The target was a DUF5611 domain-containing protein from Methanomicrobiales.

Target sequence: MQEYPIKRGLTKDLETRAVSELKNCFGVAPEKTGKGYRIAFGALKRLDVIIGAGGKTVTIDTESDLSATDVVIIDTNKRFRKFLDAVTGFSTKERVKRAKSAAEG

Starting nanobody, numbered sequentially along the chain: EVQLVESGGGLVQAGDSLRLSCTASGRIFSRRLIAWFRQAPGKEREFVSVILRSGAYTDYADSVRGRFSISADSAKNTVYLQMNSLKPEDTAVYYCAVSPHKSGLISLEEKDYDHWGQGTQVTVSS

Here is the predicted structure of the unmutated complex.
């Protein structure tokens, strides 16, 4: 489970954007859950997307399919990075850098 | 239980090459990702390179892309990091790490790797 900050200026429409980007990036409609949204796709038996208060964060929780092939894992990972880039407004590299700065400070 | 042993570090001059090895033993067959991280003096540990154990996917930090090459020998349970055109800023302790058996994504973050080697020192003098 990991919490990701949302870029300033993208917080207002987080929930709507998260739902639309799950459809756009994974090609599946999410199931509404008590805490957020859920899909299954590729190497992920479960991807949960939880909307943080005020749209300031999104929390991701996953369950992996250990039987998934390398081709499926590579494809799933590409789609997941595209999804997070679109939802958060930060690239994968920027998210990694921000996570380190937050842990220090 | 998995154990990782790095080797191949040393003292070299700028422009030289080194090849690091990471040999795994124990219960590694469900673990798909092997990564190299490094920690320079006074700095936090940073991502260097990652490989799917099959060799089907590799990725690199921008600072090493084009100079470093990661590869795997599955028969020997060993991953290699070929480091060419070394620079003084490459000076660090280099660690190999493996993902948990539940990983279905390719992570660049150290917190997503749950077993680590002891590290091997690489020192690049100008």
């Amino acid at each position: 489970m990991q919490e990701y900050p949302i870029k300033r200026g993208l917080t207002k429409d987080l929930e709507t954007r998260a739902v639309s980007e799950l459809k756009n990036c994974f090609g599946v409609a999410p199931e509404k859950t008590g805490k957020g949204y859920r899909i299954a796709f590729g190497a992920l038996k479960r991807l949960d997307v939880i909307i943080g208060a005020g749209g300031k964060t999104v929390t991701i929780d996953t369950e992996s399919d250990l039987s998934a092939t390398d081709v499926v894992i590579i494809d799933t990972n590409k789609r997941f990075r595209k999804f997070l880039d679109a939802v958060t407004g930060f690239s994968t590299k920027e998210r990694v850098k921000r996570a380190k700065s937050a842990a220090e400070g | 239980e998995v154990q990782l042993v790095e080797s191949g570090g040393g003292l070299v001059q700028a422009g030289d090459s080194l090849r690091l090895s990471c040999t795994a033993s124990g219960r590694i067959f469900s673990r798909r990702l092997i990564a190299w991280f490094r920690q320079a003096p006074g700095k936090e540990r940073e991502f260097v390179s990652v490989i799917l154990r099959s060799g089907a996917y590799t990725d690199y930090a921008d600072s090493v892309r084009g100079r470093f090459s990661i590869s795997a020998d599955s028969a020997k349970n060993t991953v290699y990091l070929q480091m060419n055109s070394l620079k003084p800023e490459d000076t660090a302790v280099y660690y190999c790490a493996v993902s948990p058996h539940k990983s279905g994504l390719i992570s660049l973050e150290e917190k997503d790797y749950d077993h680590w080697g002891q590290g091997t020192q690489v020192t690049v003098s100008s």

All structures and changes in binding described here were computed, not measured in the lab.

## Variant 1: S103T + E109P

Both changes lay in the nanobody's CDR3, where S103 grazed target S64 and E109 hydrogen-bonded to target Q2. In terms of predicted binding, S103T + E109P made the binder far inferior to the parent sequence. No reliable binding arrangement emerged. Proline cannot supply glutamate's side-chain hydrogen bond and restricts the backbone, so it may have distorted the loop, although the threonine could also have been responsible.

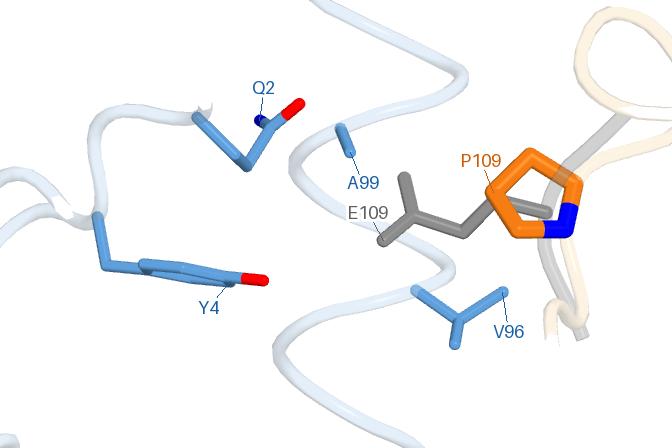
E109P near target Q2, Y4, V96 and A99, with the old side chain in gray, the new one in orange and target residues in blue. Each close-up shows one of several predicted models, with close polar atoms joined by dashes; the text counts only contacts that most of the models share.

## Variant 2: Y57I + K111H

Y57 in CDR2 rested against target I74, while K111 in CDR3 touched and hydrogen-bonded to target Q2. The modelled grip of the Y57I + K111H variant loosened sharply, and its position on the target became uncertain. Both replacements were shorter and may have fallen short of their partners, but their effects could not be separated.

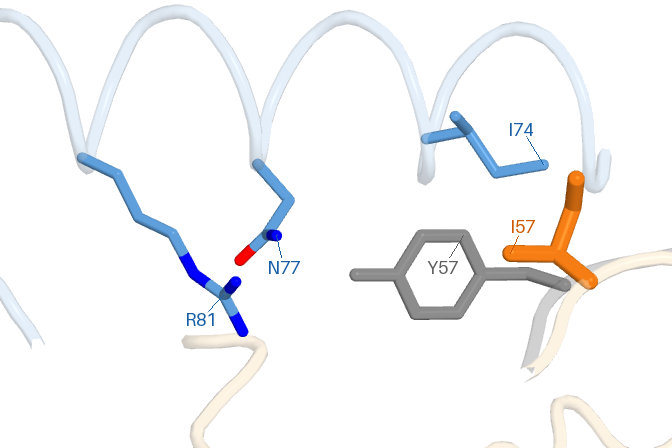
Y57I near target I74, N77 and R81, with the variant superimposed on the parent's pose.

## Variant 3: S54R

S54 in CDR2 formed a hydrogen bond with target D70. Binding was evaluated for S54R, which was predicted to hurt it badly. R54 found no lasting partner, and the neighbouring binder residue R53 formed a salt bridge with D70 instead. Binder R32 lost its hydrogen bond to the target A68 backbone, and binder L105 lost contact with target T76 and N77. Despite its complementary charge, arginine was probably too long to take over serine's close interaction.

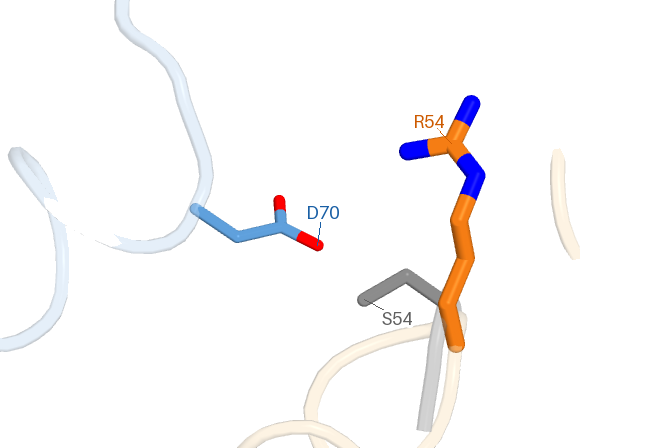
S54R beside target D70.

## Variant 4: L52Y + I106T

L52 in CDR2 lay against target D70 and I74. I106 in CDR3 packed against target I73, I74 and N77, with backbone hydrogen bonds to N77 and R81. As a binder, L52Y + I106T was expected to be much inferior to the parent sequence. The complex could not be modelled with confidence. Tyrosine may have crowded this helical surface, or threonine may have covered its hydrophobic side chains too poorly.

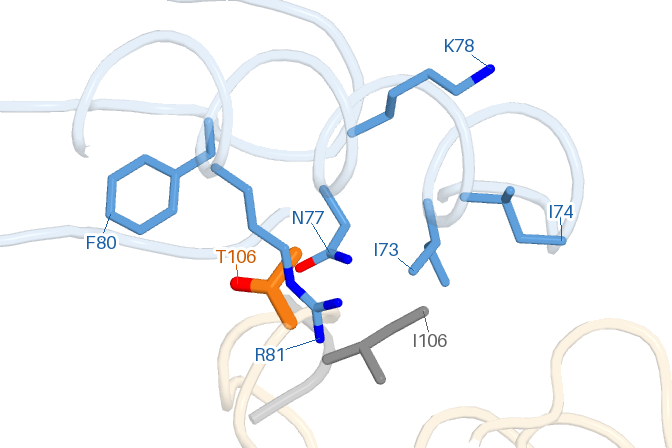
I106T near target I73, I74, N77 and R81, with the variant overlaid on the parent's pose.

## Variant 5: G104L

G104 in CDR3 held target S64 through a backbone hydrogen bond. The predicted grip of the G104L variant tightened. L104 kept that bond, added a backbone bond to target N77, and nestled against target S64, L66 and I73. Leucine probably filled a partly hydrophobic space that glycine had left empty.

Elsewhere, binder L105 reached target T62, and framework E44 met target E104. Binder R32 lost contact with target I73, and binder D59 lost its salt bridge to target R81, while binder R65 moved away from the like charge of target K93. This variant became the parent sequence.

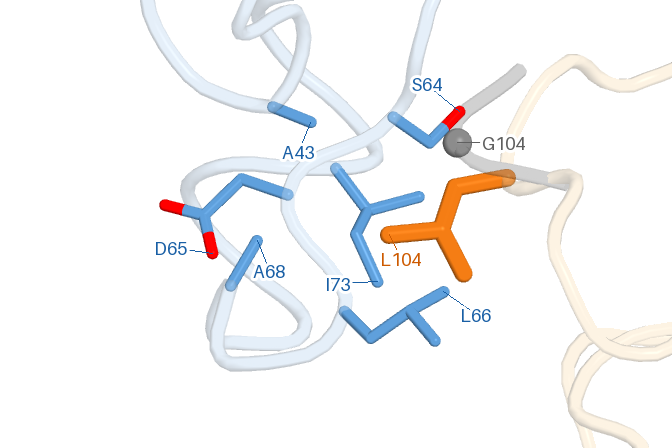
G104L among target S64, L66, A68 and I73.

## Variant 6: Y57E + L104M

Binder Y57 contacted target I74, and binder L104 sat against target S64, L66 and I73. Together, Y57E + L104M severely hurt computed binding, leaving no dependable model of the complex. Glutamate would be a poor partner for hydrophobic I74, and flexible methionine might fit less snugly than branched leucine. Either could have caused the decline.

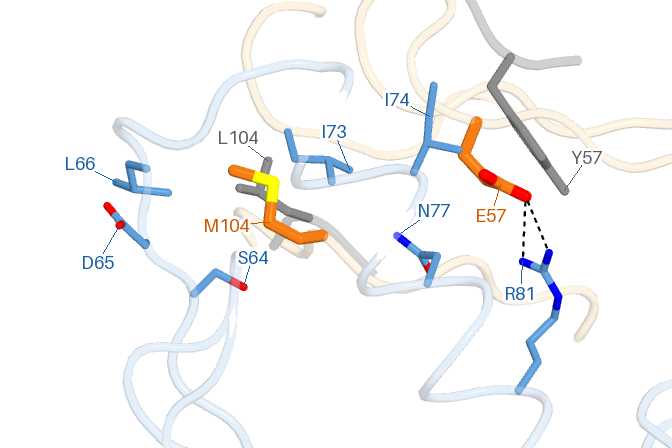
L104M and Y57E near target S64, L66, I73, I74 and R81.

## Variant 7: E109L

In the parent sequence, binder E109 hydrogen-bonded to target Q2 and touched target V96. In terms of predicted binding, E109L left the binder on par with the parent. L109 lay against target V96 and A99, and binder L108 also reached V96. The added hydrophobic contact apparently offset the lost hydrogen bond. The change was not adopted here.

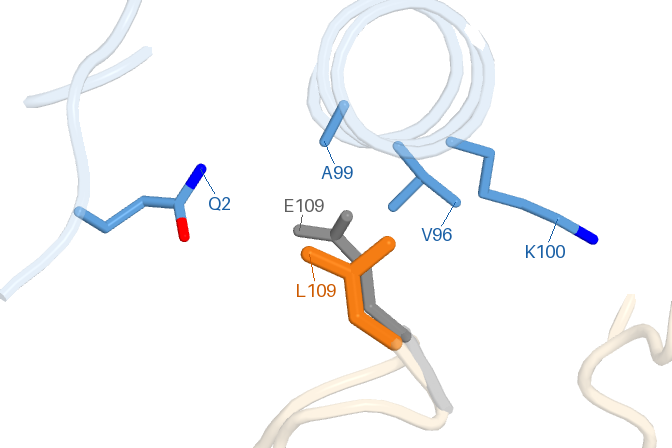
E109L near target Q2, V96, A99 and K100.

## Variant 8: H101R

H101 in CDR3 made only glancing contact with target L66. The grip of the H101R variant was predicted to loosen. R101 likewise just brushed L66, while binder R32 lost its hydrogen bond to the target A68 backbone. The longer, charged side chain gained nothing beside a leucine and may have disturbed CDR1.

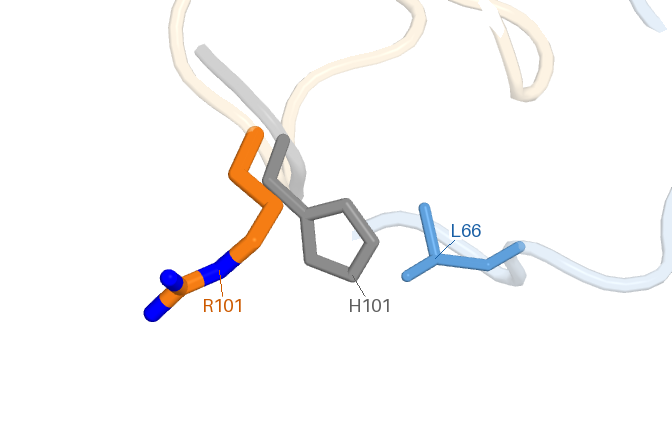
H101R beside target L66.

## Variant 9: E109Y + K111S

Binder E109 and K111 both hydrogen-bonded to target Q2, and E109 also touched target V96. Binding was evaluated for E109Y + K111S, which hurt it in the prediction. Y109 spread across target Y4, R95 and V96, but S111 made no persistent contact. Losing both bonds to Q2 may have cost more than the aromatic packing returned, so the parent sequence stayed.

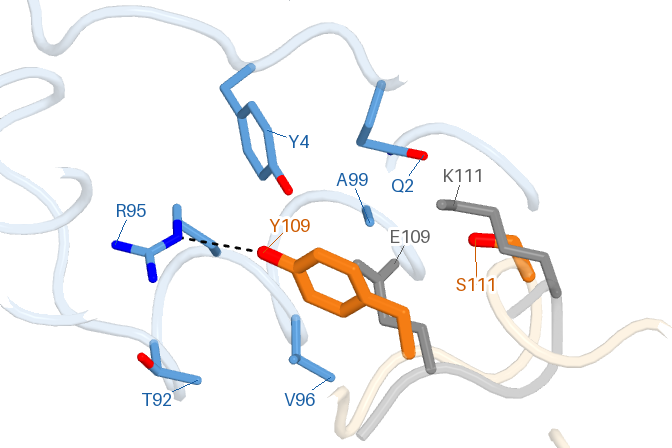
E109Y and K111S near target Q2, Y4, R95 and V96.

## Variant 10: T58P

T58 in CDR2 had no regular contact with the target. As a binder, T58P was predicted to be inferior to the parent sequence. P58 also stayed clear of the target, but binder Y57 gained contact with target K78, and binder R65 approached target K93. Repulsion between those last two positive charges may have contributed, though the contacts gave no firm explanation.

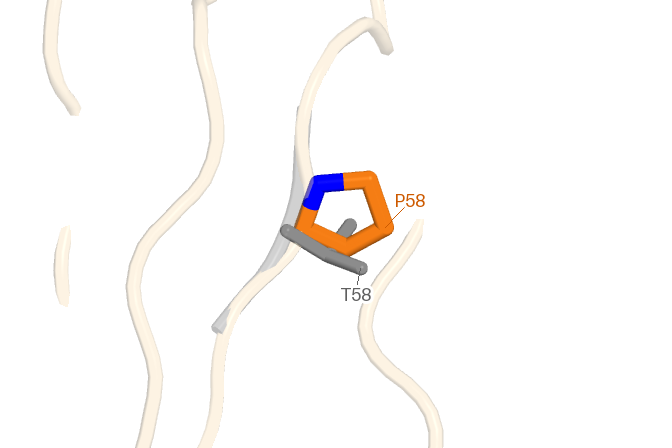
T58P, with no target residue close enough to be drawn.

## Variant 11: S99Q + E109L

S99 in CDR3 did not engage the target, whereas E109 contacted target Q2 and V96. The modelled grip of the S99Q + E109L variant tightened. L109 again covered target V96 and A99, with binder L108 joining it on V96, and binder Y57 gained a hydrogen bond to target R81.

E109L alone had been neutral on the same parent, so S99Q seemed to make the difference, at least alongside L109. Q99 had no steady target contact and may have acted through the shape of the loop. Both changes entered the parent sequence.

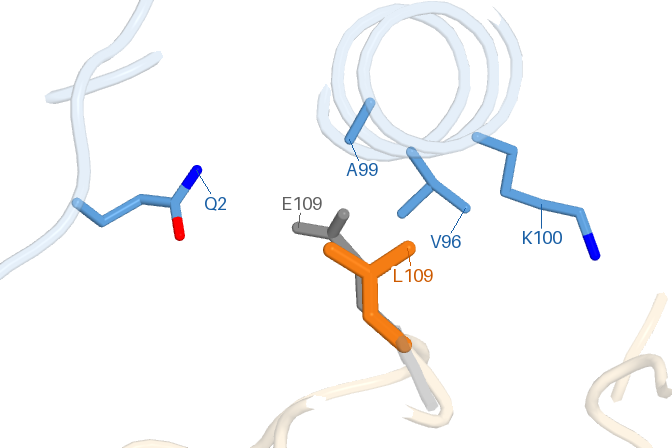
E109L near target Q2, V96, A99 and K100.

## Variant 12: R32M + I106G

R32 in CDR1 now formed a salt bridge with target D70 as well as its hydrogen bond to the A68 backbone. Binder I106 held target N77 through packing and a backbone hydrogen bond. In the computation, R32M + I106G greatly hurt binding, and no convincing placement was found. Methionine could not reproduce arginine's polar interactions, while glycine removed a packing side chain and probably made CDR3 floppier.

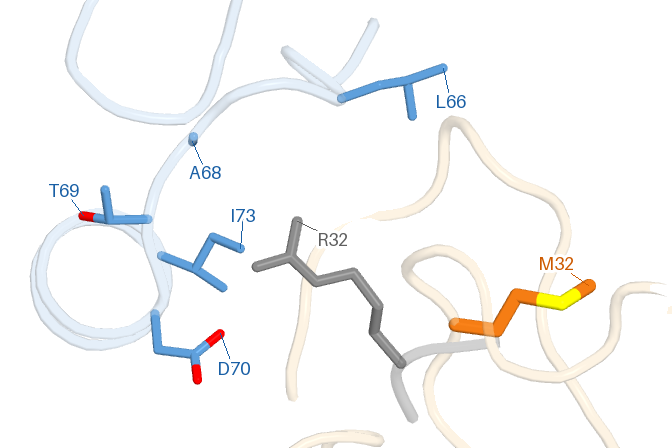
R32M near target L66, A68, D70 and I73.

## Variant 13: S103G

Binder S103 only skimmed target S64. In terms of expected binding, S103G made the binder inferior to the parent sequence. G103 kept the same marginal contact, so the contacts did not explain the loss. Glycine's flexibility may have unsettled the stretch between binder K102 and L104, whose backbones both bonded to S64.

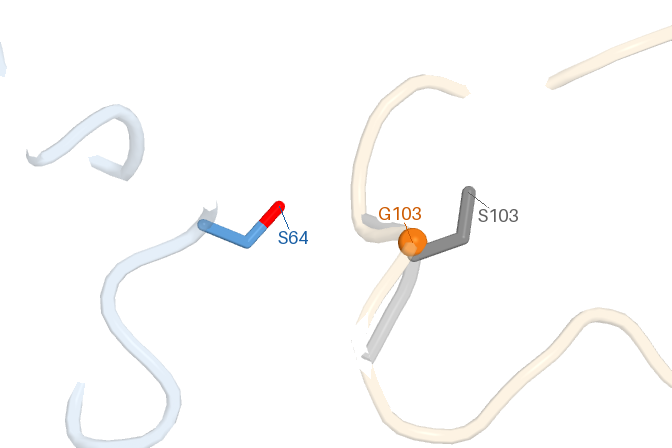
S103G beside target S64.

## Variant 14: R32L + L105R

Binder R32 bonded to target A68 and D70, and L105 in CDR3 sat against target L44, T62 and F80. The predicted grip of the R32L + L105R variant loosened. L32 merely brushed target I73, while R105 kept contact with F80 and hydrogen-bonded to target Y4.

Binder E44 and A56 gained contacts with target K100 and D70, respectively, but the bonds from binder Y57 to target R81 and from binder K102 to target S64 disappeared. Removing a charge from an acidic site and adding one to a hydrophobic patch could each have been costly.

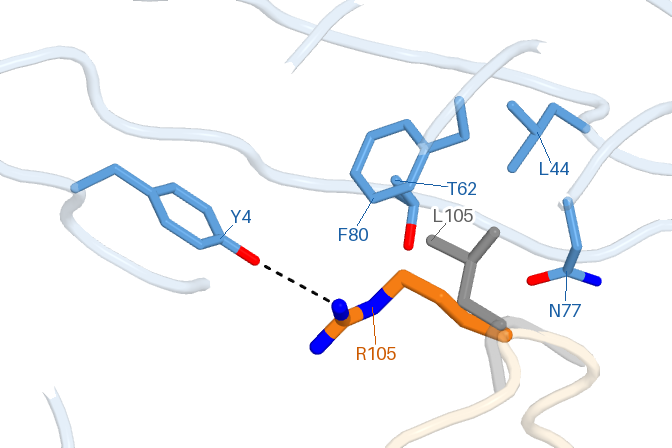
L105R among target Y4, L44, T62 and F80.

## Variant 15: K102I + L108R

In CDR3, the backbone of K102 hydrogen-bonded to target S64, and L108 touched target V96. Binding was evaluated for K102I + L108R, which was predicted neither to help nor to hurt. I102 preserved the backbone bond, which did not require lysine's side chain. R108 lay along target T92 and V96, its aliphatic stem probably standing in for leucine. Neither change was kept.

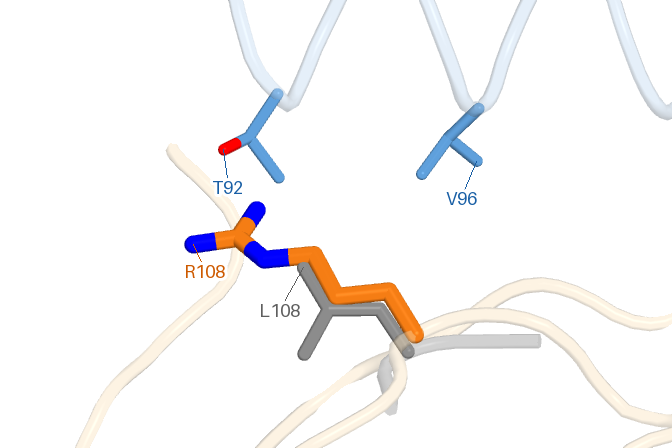
L108R beside target T92 and V96.

## Variant 16: R32Y + L105N

The parent's R32 again held target A68 and D70, while its L105 covered target L44, T62 and F80. As a binder, R32Y + L105N was computed to be far inferior to the parent sequence. Y32 had no stable contact, N105 only grazed target Q2, Y4, N77 and F80, and binder L108 came away from target V96. Tyrosine lacked the charge to pair with D70, and polar asparagine was probably a poor match for the hydrophobic patch. Their separate costs remained unknown.

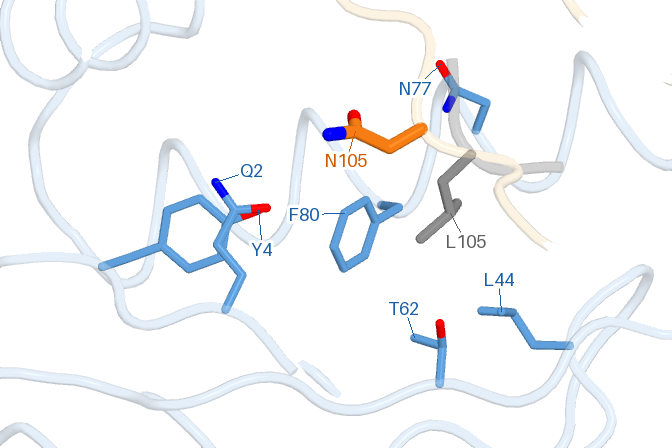
L105N near target Y4, L44, N77 and F80.

## Variant 17: L33I + T58P

Neither L33 in CDR1 nor T58 in CDR2 contacted the target consistently. The modelled grip of the L33I + T58P variant tightened. The new residues also stayed out of contact, but binder L52 reached target I73, and binder Y57 traded its hydrogen bond to target R81 for contact with K78.

The pair may have subtly repositioned CDR2. Because T58P alone had been unfavorable on an earlier parent, the gain could have depended on L33I, on the changes adopted since, or on a combination. Both changes were kept.

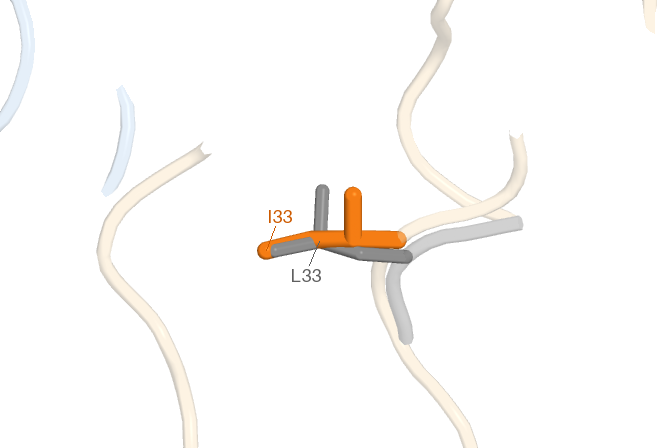
L33I, with no target residue near enough to be shown.

## The resulting design

The best design carried L33I + T58P + S99Q + G104L + E109L. It was predicted to bind far better than the starting nanobody, with a confidently modelled interface.

Final sequence: EVQLVESGGGLVQAGDSLRLSCTASGRIFSRRIIAWFRQAPGKEREFVSVILRSGAYPDYADSVRGRFSISADSAKNTVYLQMNSLKPEDTAVYYCAVQPHKSLLISLLEKDYDHWGQGTQVTVSS

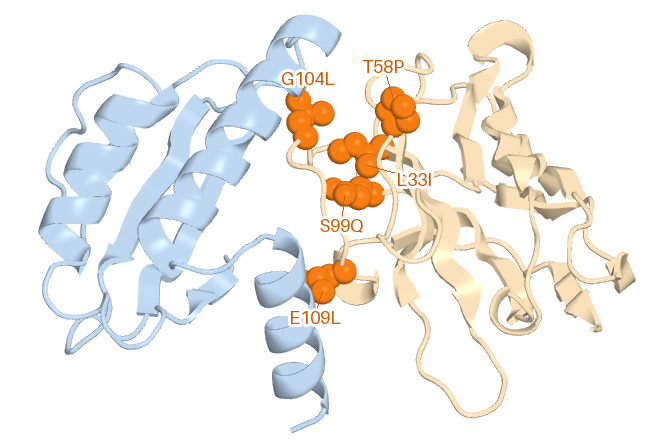
The final complex, with the target in pale blue, the binder in pale orange and the changed side chains as orange spheres.

## What this target wants

The predictions favored a hydrophobic CDR3 secured by backbone hydrogen bonds from binder positions 102, 104 and 106 to target S64 and N77. Leucine at 104, against target L66 and I73, gave the clearest single gain. Leucine at 105 suited target L44 and F80, and isoleucine at 106 lay against N77. Positions 102, 108 and 109 appeared more tolerant, with 108 and 109 offering nonpolar surface to target V96.

Around this core, the predictions favored arginine at binder position 32 and a small hydrogen-bonding residue at 54, both facing target D70. Binder L52 and Y57 covered target I74, and binder K111 bonded to target Q2. Binder D59 and D62 paired with target R81 and K93 in the final model, though neither was varied.

The predictions argued against arginine at binder positions 54 and 101 and glycine at 103. Variants that removed R32, shortened 57 or 111, or made 105 or 106 polar also fared poorly, although always with a second change present. Positions 33, 58 and 99 appeared to matter without contacting the target, so changes there are best judged in the sequence that will carry them.